The binder covered a helical surface of the DUF305 domain-containing protein from Sphingomonadales, where small alanines and threonines lay among isoleucines and long polar or charged side chains. The binder was an 87-residue minibinder that met this surface with four strands and a loop. All structures and effects on binding described here were predicted by computer, and none was measured.

Target sequence: MQHAKDAIHGANPAHDKTSMVMPSTGDPDTDFLRGMIPHHEGAVEMARAEIANGTDPKIREMAEEVIRTQQAEITTMRAWLAERRAARKGS

Starting binder sequence: SVLDASFSAEIGNFIFNAALLRREGDTWTVGVSYAYLKDGRIRALGRMTIEVPDAESSEEMRRRIRAALEEAAPELAARIEREERAR

Backbone model:
């Protein structure tokens, strides 16, 4: 195997949230939001895999709840980022 | 696979996030979270479900979900704004 570290080749750029090692922006609130979104997206993906492949009803129910709660948090975090962008531009 | 058909989209004044929750027959229940932003401010946060026919690919499933959200968004926005005025 070639040193596959030369570039991010296997990732879908439109969906590559897990390899986003973003430079710090100097604003810790923005940095937190930008880092936590892909982290939560990973948790949702794990929960979806359980829904697709799992057989234990209790665990599947937990996975559905993970999706509902983590998805709501992602929505909130994206909205906060949008709000912060608008405050900078609208002023 | 169809189970990979989740996405985030901005439609009108909404940010939507959608993910498949469960299938009953040939229909998926899709969990949707939304934020409504107007004038740079968050006006509402909420959750809903929609039902979308199963598709053979993730791409087609995303198109069906997006279309459903595009169709629902105007009425959802109107409801949010009515509720704001009622308070």
């Amino acid at each position: 195997m070639q040193h596959a570290k030369d570039a991010i080749h296997g990732a879908n750029p439109a969906h590559d949230k897990t390899s986003m090692v973003m430079p710090s922006t100097g604003d810790p609130d923005t940095d937190f939001l930008r880092g936590m979104i892909p982290h939560h997206e990973g948790a949702v993906e794990m929960a979806r895999a359980e829904i697709a492949n799992g057989t234990d009803p209790k665990i599947r129910e937990m996975a559905e709840e993970v999706i509902r709660t983590q998805q709501a948090e992602i929505t909130t975090m994206r909205a906060w980022l949008a709000e912060r962008r608008a405050a900078r531009k609208g002023s | 696979s169809v189970l990979d058909a989740s996405f985030s989209a901005e439609i009108g004044n909404f940010i939507f996030n959608a993910a498949l929750l469960r299938r009953e027959g040939d229909t998926w229940t899709v969990g949707v979270s939304y934020a409504y932003l107007k004038d740079g401010r968050i006006r509402a946060l909420g959750r809903m479900t929609i039902e979308v026919p199963d598709a053979e690919s993730s791409e087609e499933m995303r198109r069906r979900i997006r279309a459903a959200l595009e169709e629902a968004a105007p009425e959802l926005a109107a409801r949010i704004e009515r509720e704001e005025r009622a308070r």

## Mutant 1: positions 6, 37 and 42

With threonine in place of Ser6 and lysine in place of both Leu37 and Ile42, the binder ranked lower than the start, which was kept. Ser6 had hydrogen-bonded to target Arg48, while Leu37 and Ile42 together covered target Ala79, Trp80 and Glu83. The mutant could not be placed reliably, but charged lysines plausibly suited that partly nonpolar patch poorly.

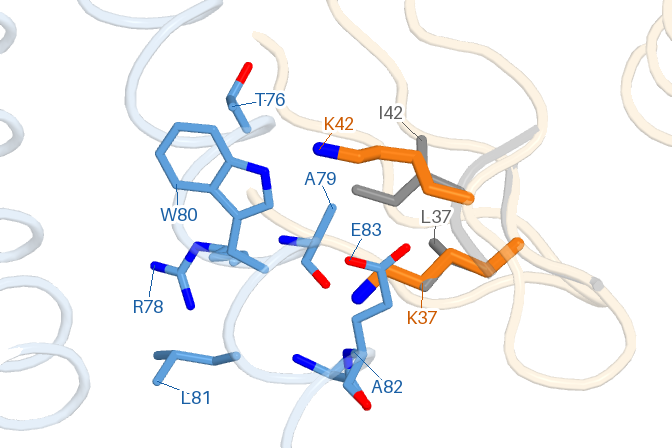
Lysine in place of Leu37 and Ile42, overlaid on the earlier pose near target Ala79, Trp80 and Glu83, with old side chains gray, new ones orange and target residues blue. The close-ups each come from a single predicted structure, whose polar contacts are dashed; the text follows the consensus of the predictions, so the two can differ.

## Mutant 2: positions 17 and 31

Aspartate in place of Asn17 and phenylalanine in place of Gly31 raised predicted affinity greatly. Asp17 kept the hydrogen bond to target Thr75 and added a salt bridge to target Arg78. Where glycine had made no lasting contact, Phe31 lay against target Ile67, Arg68 and Gln71. Both new residues formed backbone hydrogen bonds with that glutamine, and binder Ser33 also bonded to it. Charge pairing and burial of the ring probably both helped, though their shares were not separated. This became the best design so far.

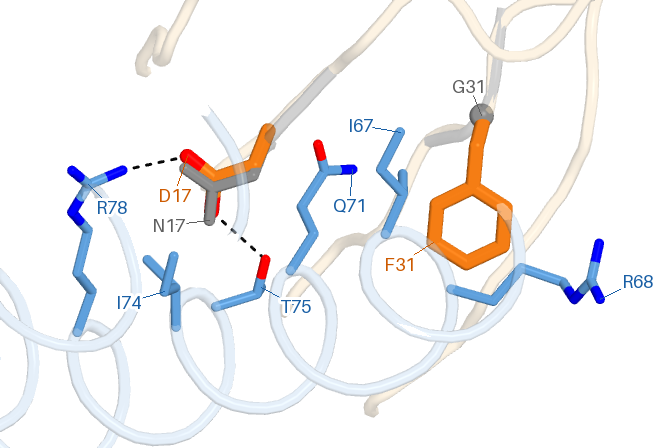
Aspartate in place of Asn17 and phenylalanine in place of Gly31, with target Ile67, Gln71, Thr75 and Arg78.

## Mutant 3: positions 4 and 16

Asparagine in place of Asp4 and tyrosine in place of Phe16 left the ranking about level, and neither was kept. The old residues had no steady contacts in this design, and the new ones only brushed target Arg48 and Arg78, respectively. Binder Ser6 lost its hydrogen bond to target Arg48 at no evident cost.

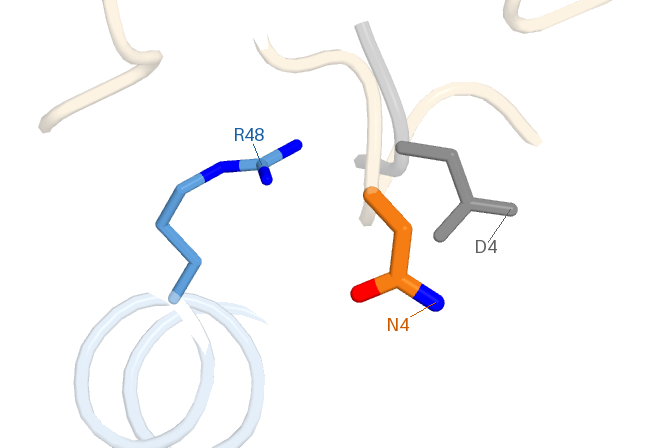
Asparagine in place of Asp4, with target Arg48.

## Mutant 4: positions 19, 41 and 47

Serine in place of Ala19, lysine in place of Arg41 and glutamate in place of Arg47 made a better predicted binder. Ala19, on the second strand, had offered only a backbone hydrogen bond to target Gln71. Serine kept it, added hydrogen bonds to target Arg48 and Gln71, and touched target Ile67. Position 41 gave up a salt bridge to target Glu83, while position 47 stayed against target Ala72. The new hydroxyl seemed the likeliest contributor, but it was not tested alone. All three swaps entered the best design so far.

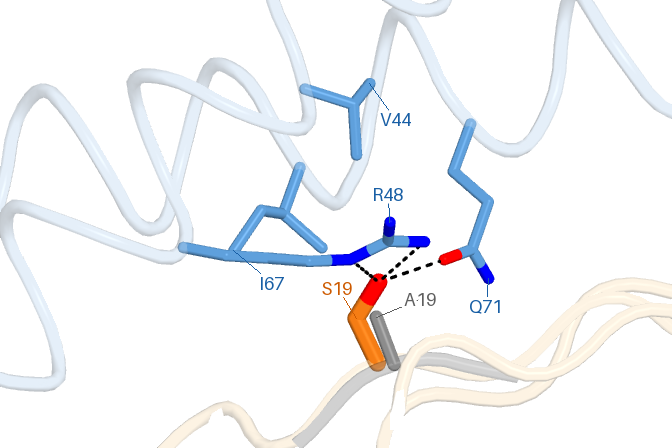
Serine in place of Ala19, with target Val44, Arg48, Ile67 and Gln71.

## Mutant 5: positions 3 and 33

Predicted affinity, with glutamate in place of Leu3 and glycine in place of Ser33, fell steeply. Position 3 traded contact with target Ala72's more distant counterpart, Ala52, for a backbone bond to target Arg48. On the third strand, glycine lost serine's hydrogen bonds to target Gln71 and Thr75, and binder Asp17 and Ser19 each lost a bond to that glutamine. Ser33 may therefore have supported a wider polar network.

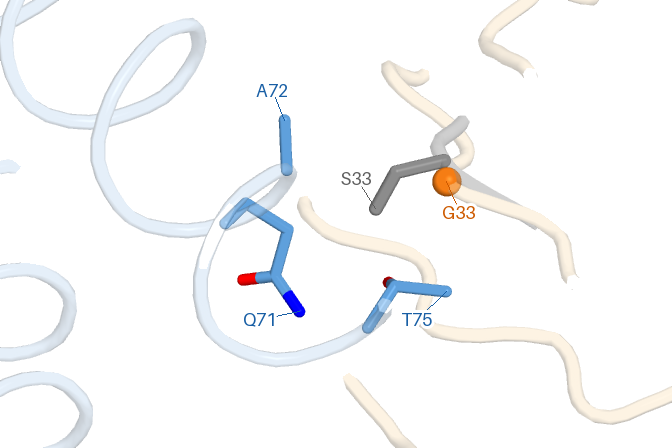
Glycine in place of Ser33, with target Gln71, Ala72 and Thr75.

## Mutant 6: positions 3, 4 and 16

A mutant with aspartate in place of Leu3, asparagine in place of Asp4 and tyrosine in place of Phe16 ranked about the same and was set aside. None of the new residues held a steady contact. Leucine's contact with target Ala52 thus looked dispensable, pointing to Gly33 as the larger problem in mutant 5.

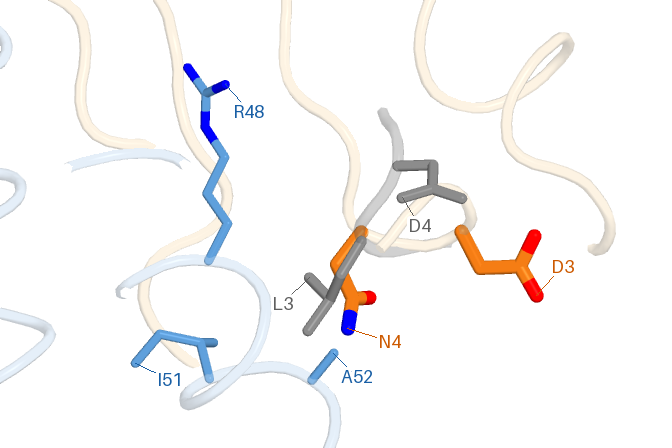
Aspartate in place of Leu3 and asparagine in place of Asp4, with target Arg48, Ile51 and Ala52.

## Mutant 7: positions 15 and 33

Serine in place of Ile15, together with glycine in place of Ser33, was expected to hurt badly. Ile15 had rested on target Arg78 and Ala79, which the smaller serine no longer held. Glycine again gave up the bonds to target Gln71 and Thr75, and binder Ser8 lost its bond to target Arg78. Trimming both side chains probably left the surfaces poorly fitted.

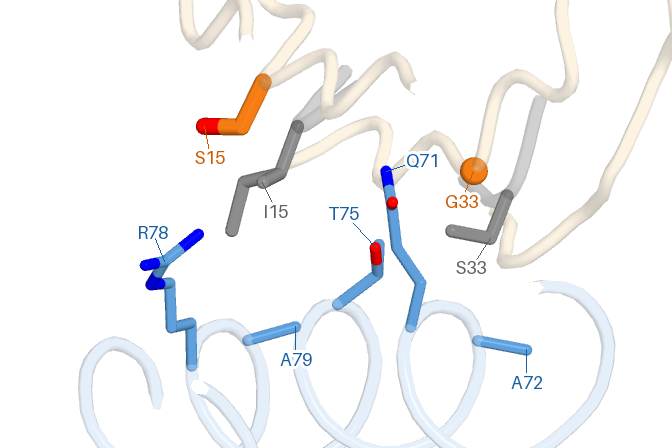
Serine in place of Ile15 and glycine in place of Ser33, with target Gln71, Thr75, Arg78 and Ala79.

## Mutant 8: positions 17, 31 and 33

Glutamate in place of Asp17, tyrosine in place of Phe31 and glutamine in place of Ser33 gave a far poorer predicted binder. The salt bridge to target Arg78 survived, but positions 17 and 33 both stopped hydrogen-bonding to target Thr75, and the ring left target Ile67. Each swap added size to similar chemistry, suggesting that this central region had little spare room.

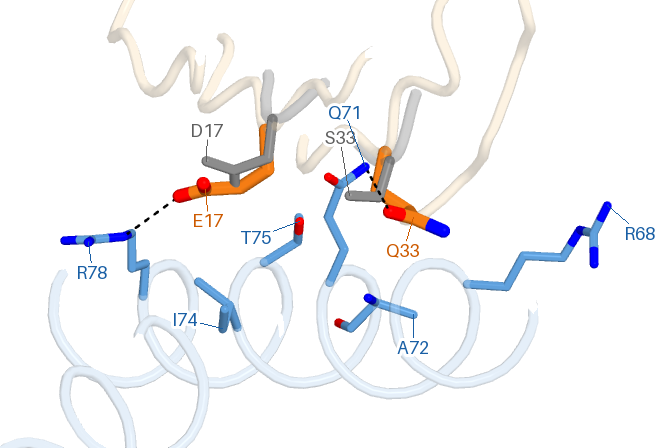
Glutamate in place of Asp17 and glutamine in place of Ser33, with target Gln71, Thr75 and Arg78.

## Mutant 9: positions 3, 17 and 34

With glutamine in place of Leu3, asparagine in place of Asp17 and tryptophan in place of Tyr34, the design ranked lower. Contacts at positions 3 and 34 were unchanged. Neutral Asn17 reduced the salt bridge with target Arg78 to a hydrogen bond, suggesting that the charge mattered, although binder Ser19 also lost touch with target Ile67.

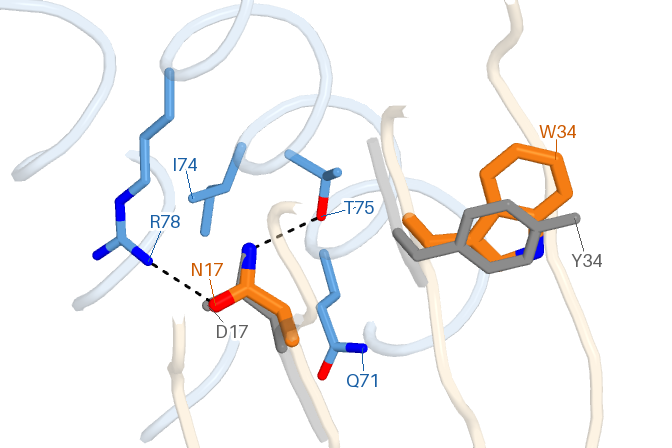
Asparagine in place of Asp17 and tryptophan in place of Tyr34, with target Gln71, Thr75 and Arg78.

## Mutant 10: positions 21 and 41

Methionine in place of Leu21 and arginine in place of Lys41 left predicted affinity essentially unchanged, and neither was adopted. Methionine, similarly nonpolar, covered target Glu64 and Ile67 as leucine had. Arginine only grazed target Glu83, without recovering its earlier salt bridge.

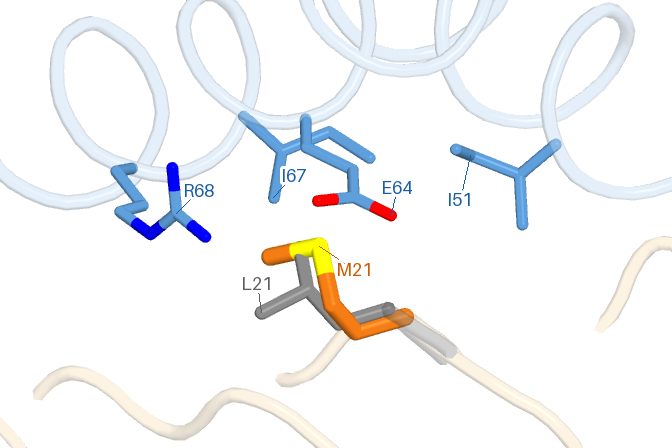
Methionine in place of Leu21, with target Glu64 and Ile67.

## Mutant 11: positions 3, 18 and 45

The mutant carrying aspartate in place of Leu3, asparagine in place of Ala18 and serine in place of Leu45 was expected to be a much weaker binder. No trustworthy complex emerged. Since Asp3 had been tolerated before, suspicion fell on enlarging Ala18, near target Arg48 and Gln71, or removing leucine's cover from target Thr76.

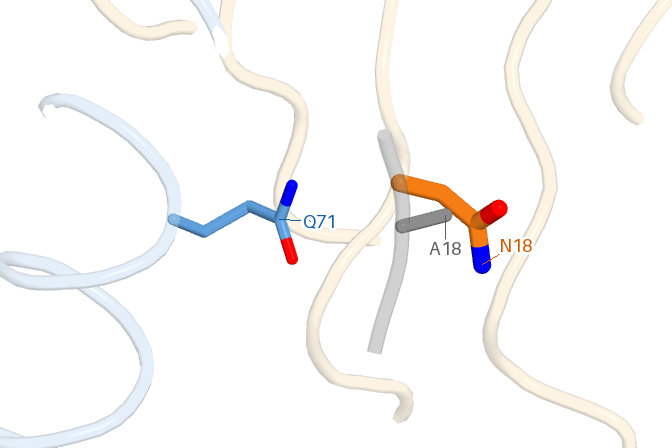
Asparagine in place of Ala18, with target Gln71.

## Mutant 12: positions 31 and 45

Tryptophan in place of Phe31 and tyrosine in place of Leu45 sent the design far lower in rank. Phe31 had fitted against target Ile67, Arg68 and Gln71, and Leu45 against target Thr76. The bulkier replacements may have crowded these sites, but the mutant's placement was too uncertain to tell.

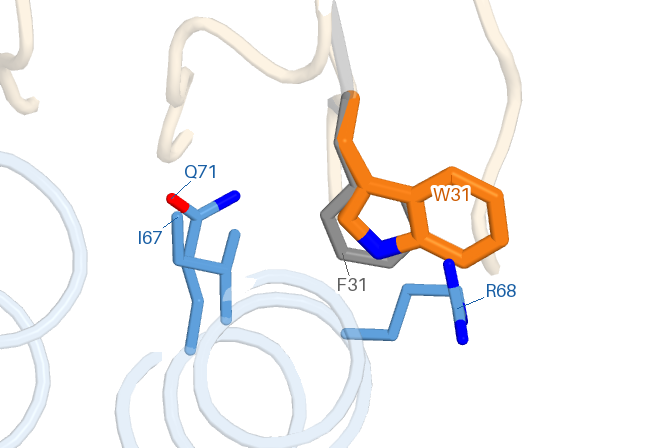
Tryptophan in place of Phe31, overlaid on the earlier pose with target Ile67, Arg68 and Gln71.

## Mutant 13: positions 18, 20 and 21

With leucine in place of Ala18, alanine in place of Leu20 and phenylalanine in place of Leu21, predicted affinity fell sharply. Of these, only Leu21 had made firm contact, with target Glu64 and Ile67. Resizing three residues on the second strand might have disturbed the binder's own fold, though no dependable complex was available to explain the loss.

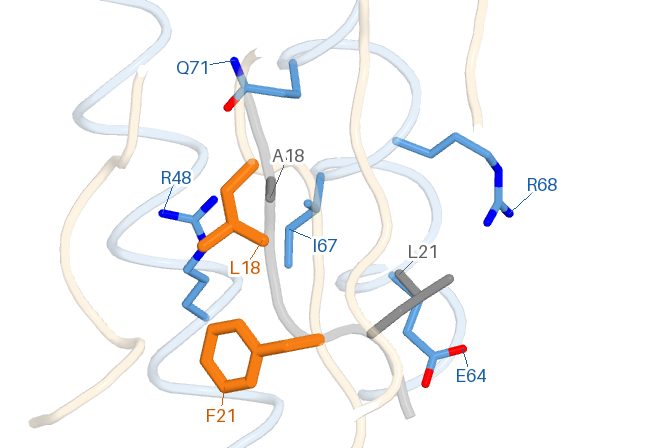
Leucine in place of Ala18 and phenylalanine in place of Leu21, with target Arg48, Glu64, Ile67 and Gln71.

## Mutant 14: positions 31 and 42

Glutamine in place of Phe31 and histidine in place of Ile42 were expected to hurt greatly. Gln31 kept the backbone bond to target Gln71 but no longer lay against it. His42 gained a hydrogen bond to target Glu83 while leaving target Ala79 and Trp80. The added polar contact apparently could not repay the lost nonpolar burial.

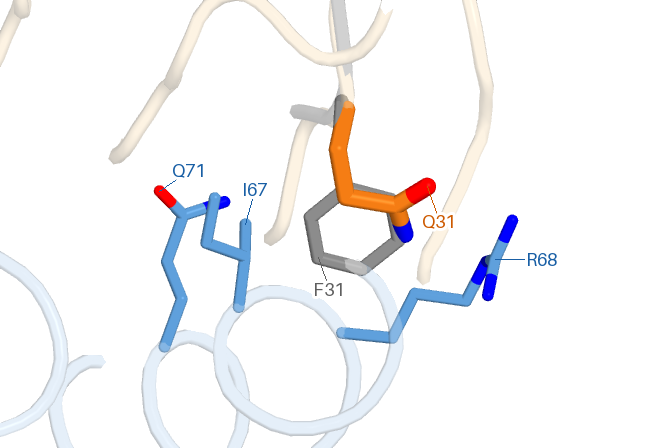
Glutamine in place of Phe31, with target Ile67, Arg68 and Gln71.

## Mutant 15: positions 6, 18 and 47

Aspartate in place of Ser6, glutamate in place of Ala18 and phenylalanine in place of Glu47 produced a much poorer predicted binder. Ser6 had touched target Arg48, and Glu47 target Ala72, but the new contacts could not be established. As in mutants 11 and 13, a larger residue at position 18 accompanied the drop, hinting that it needed to stay small.

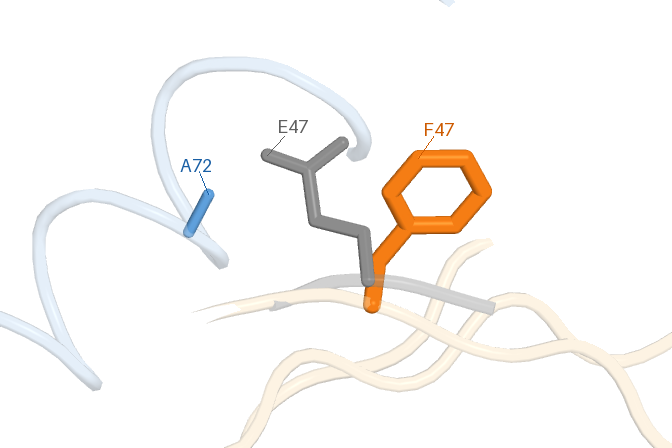
Phenylalanine in place of Glu47, overlaid on the earlier pose with target Ala72.

## Mutant 16: positions 31 and 42

Given valine in place of Phe31 and phenylalanine in place of Ile42, the binder ranked lower. Valine retained only the backbone bond to target Gln71, probably being too short to reach across the helix. Phe42 still covered target Ala79 and Trp80, which may explain why the loss was milder than in mutant 14.

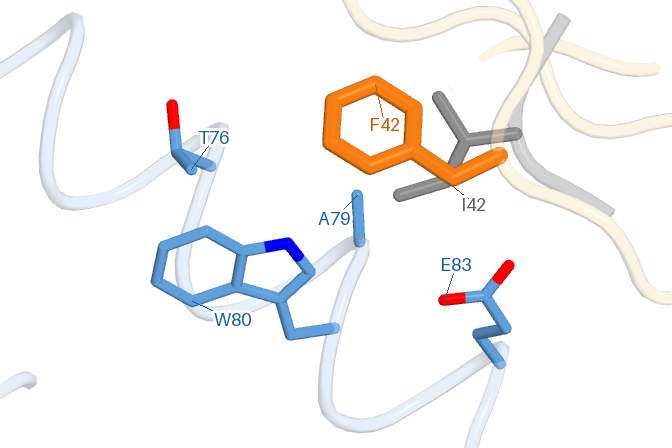
Phenylalanine in place of Ile42, with target Ala79, Trp80 and Glu83.

## Mutant 17: positions 3, 17 and 42

Glutamine in place of Leu3, tyrosine in place of Asp17 and methionine in place of Ile42 were expected to make a weaker binder. Gln3 still touched target Ala52. Tyr17 spread over more of the helix but lacked the salt bridge to target Arg78 and the hydrogen bond to target Thr75, while Met42 lost contact with target Trp80. The whole binder also shifted, making the cause hard to isolate.

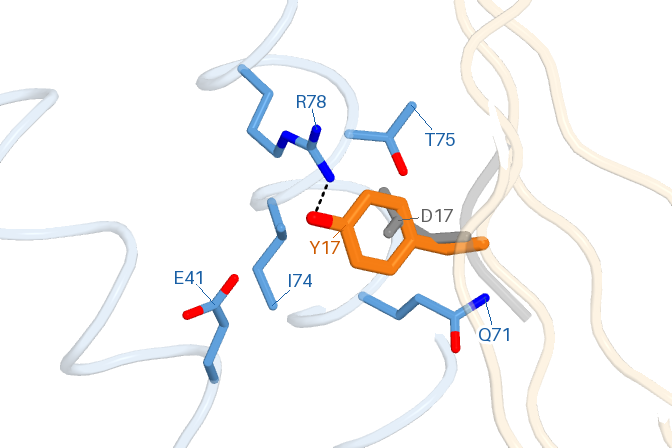
Tyrosine in place of Asp17, with target Gln71, Ile74, Thr75 and Arg78.

## What the predictions favored

Mutant 4 was the best design overall and ranked far higher than the start. It carried Asp17 and Phe31 from mutant 2, plus Ser19, Lys41 and Glu47.

Final binder sequence: SVLDASFSAEIGNFIFDASLLRREGDTWTVFVSYAYLKDGKIRALGEMTIEVPDAESSEEMRRRIRAALEEAAPELAARIEREERAR

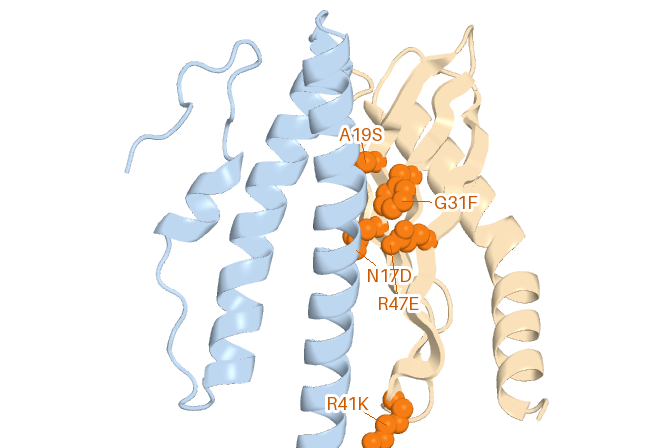
The final complex, with the target pale blue, the binder pale orange and side chains that differ from the start as orange spheres.

The predictions favored short polar side chains at the center of the interface: aspartate at binder position 17 for target Arg78 and Thr75, and serines at 19 and 33 sharing target Gln71. Around these they favored nonpolar cover, with binder Phe31 and Leu21 near target Ile67, Ile15 on target Arg78 and Ala79, Leu45 on target Thr76, and Ile42 on target Ala79 and Trp80. Binder positions 3, 4, 16 and 41 appeared more forgiving, and methionine could serve at 21.

Because the swaps came in groups, the warnings remained inferences. The predictions argued against removing the charge at binder position 17, putting glycine at 33, enlarging Ala18 or the central polar residues, replacing Phe31, and putting polar side chains at 15, 42 or 45.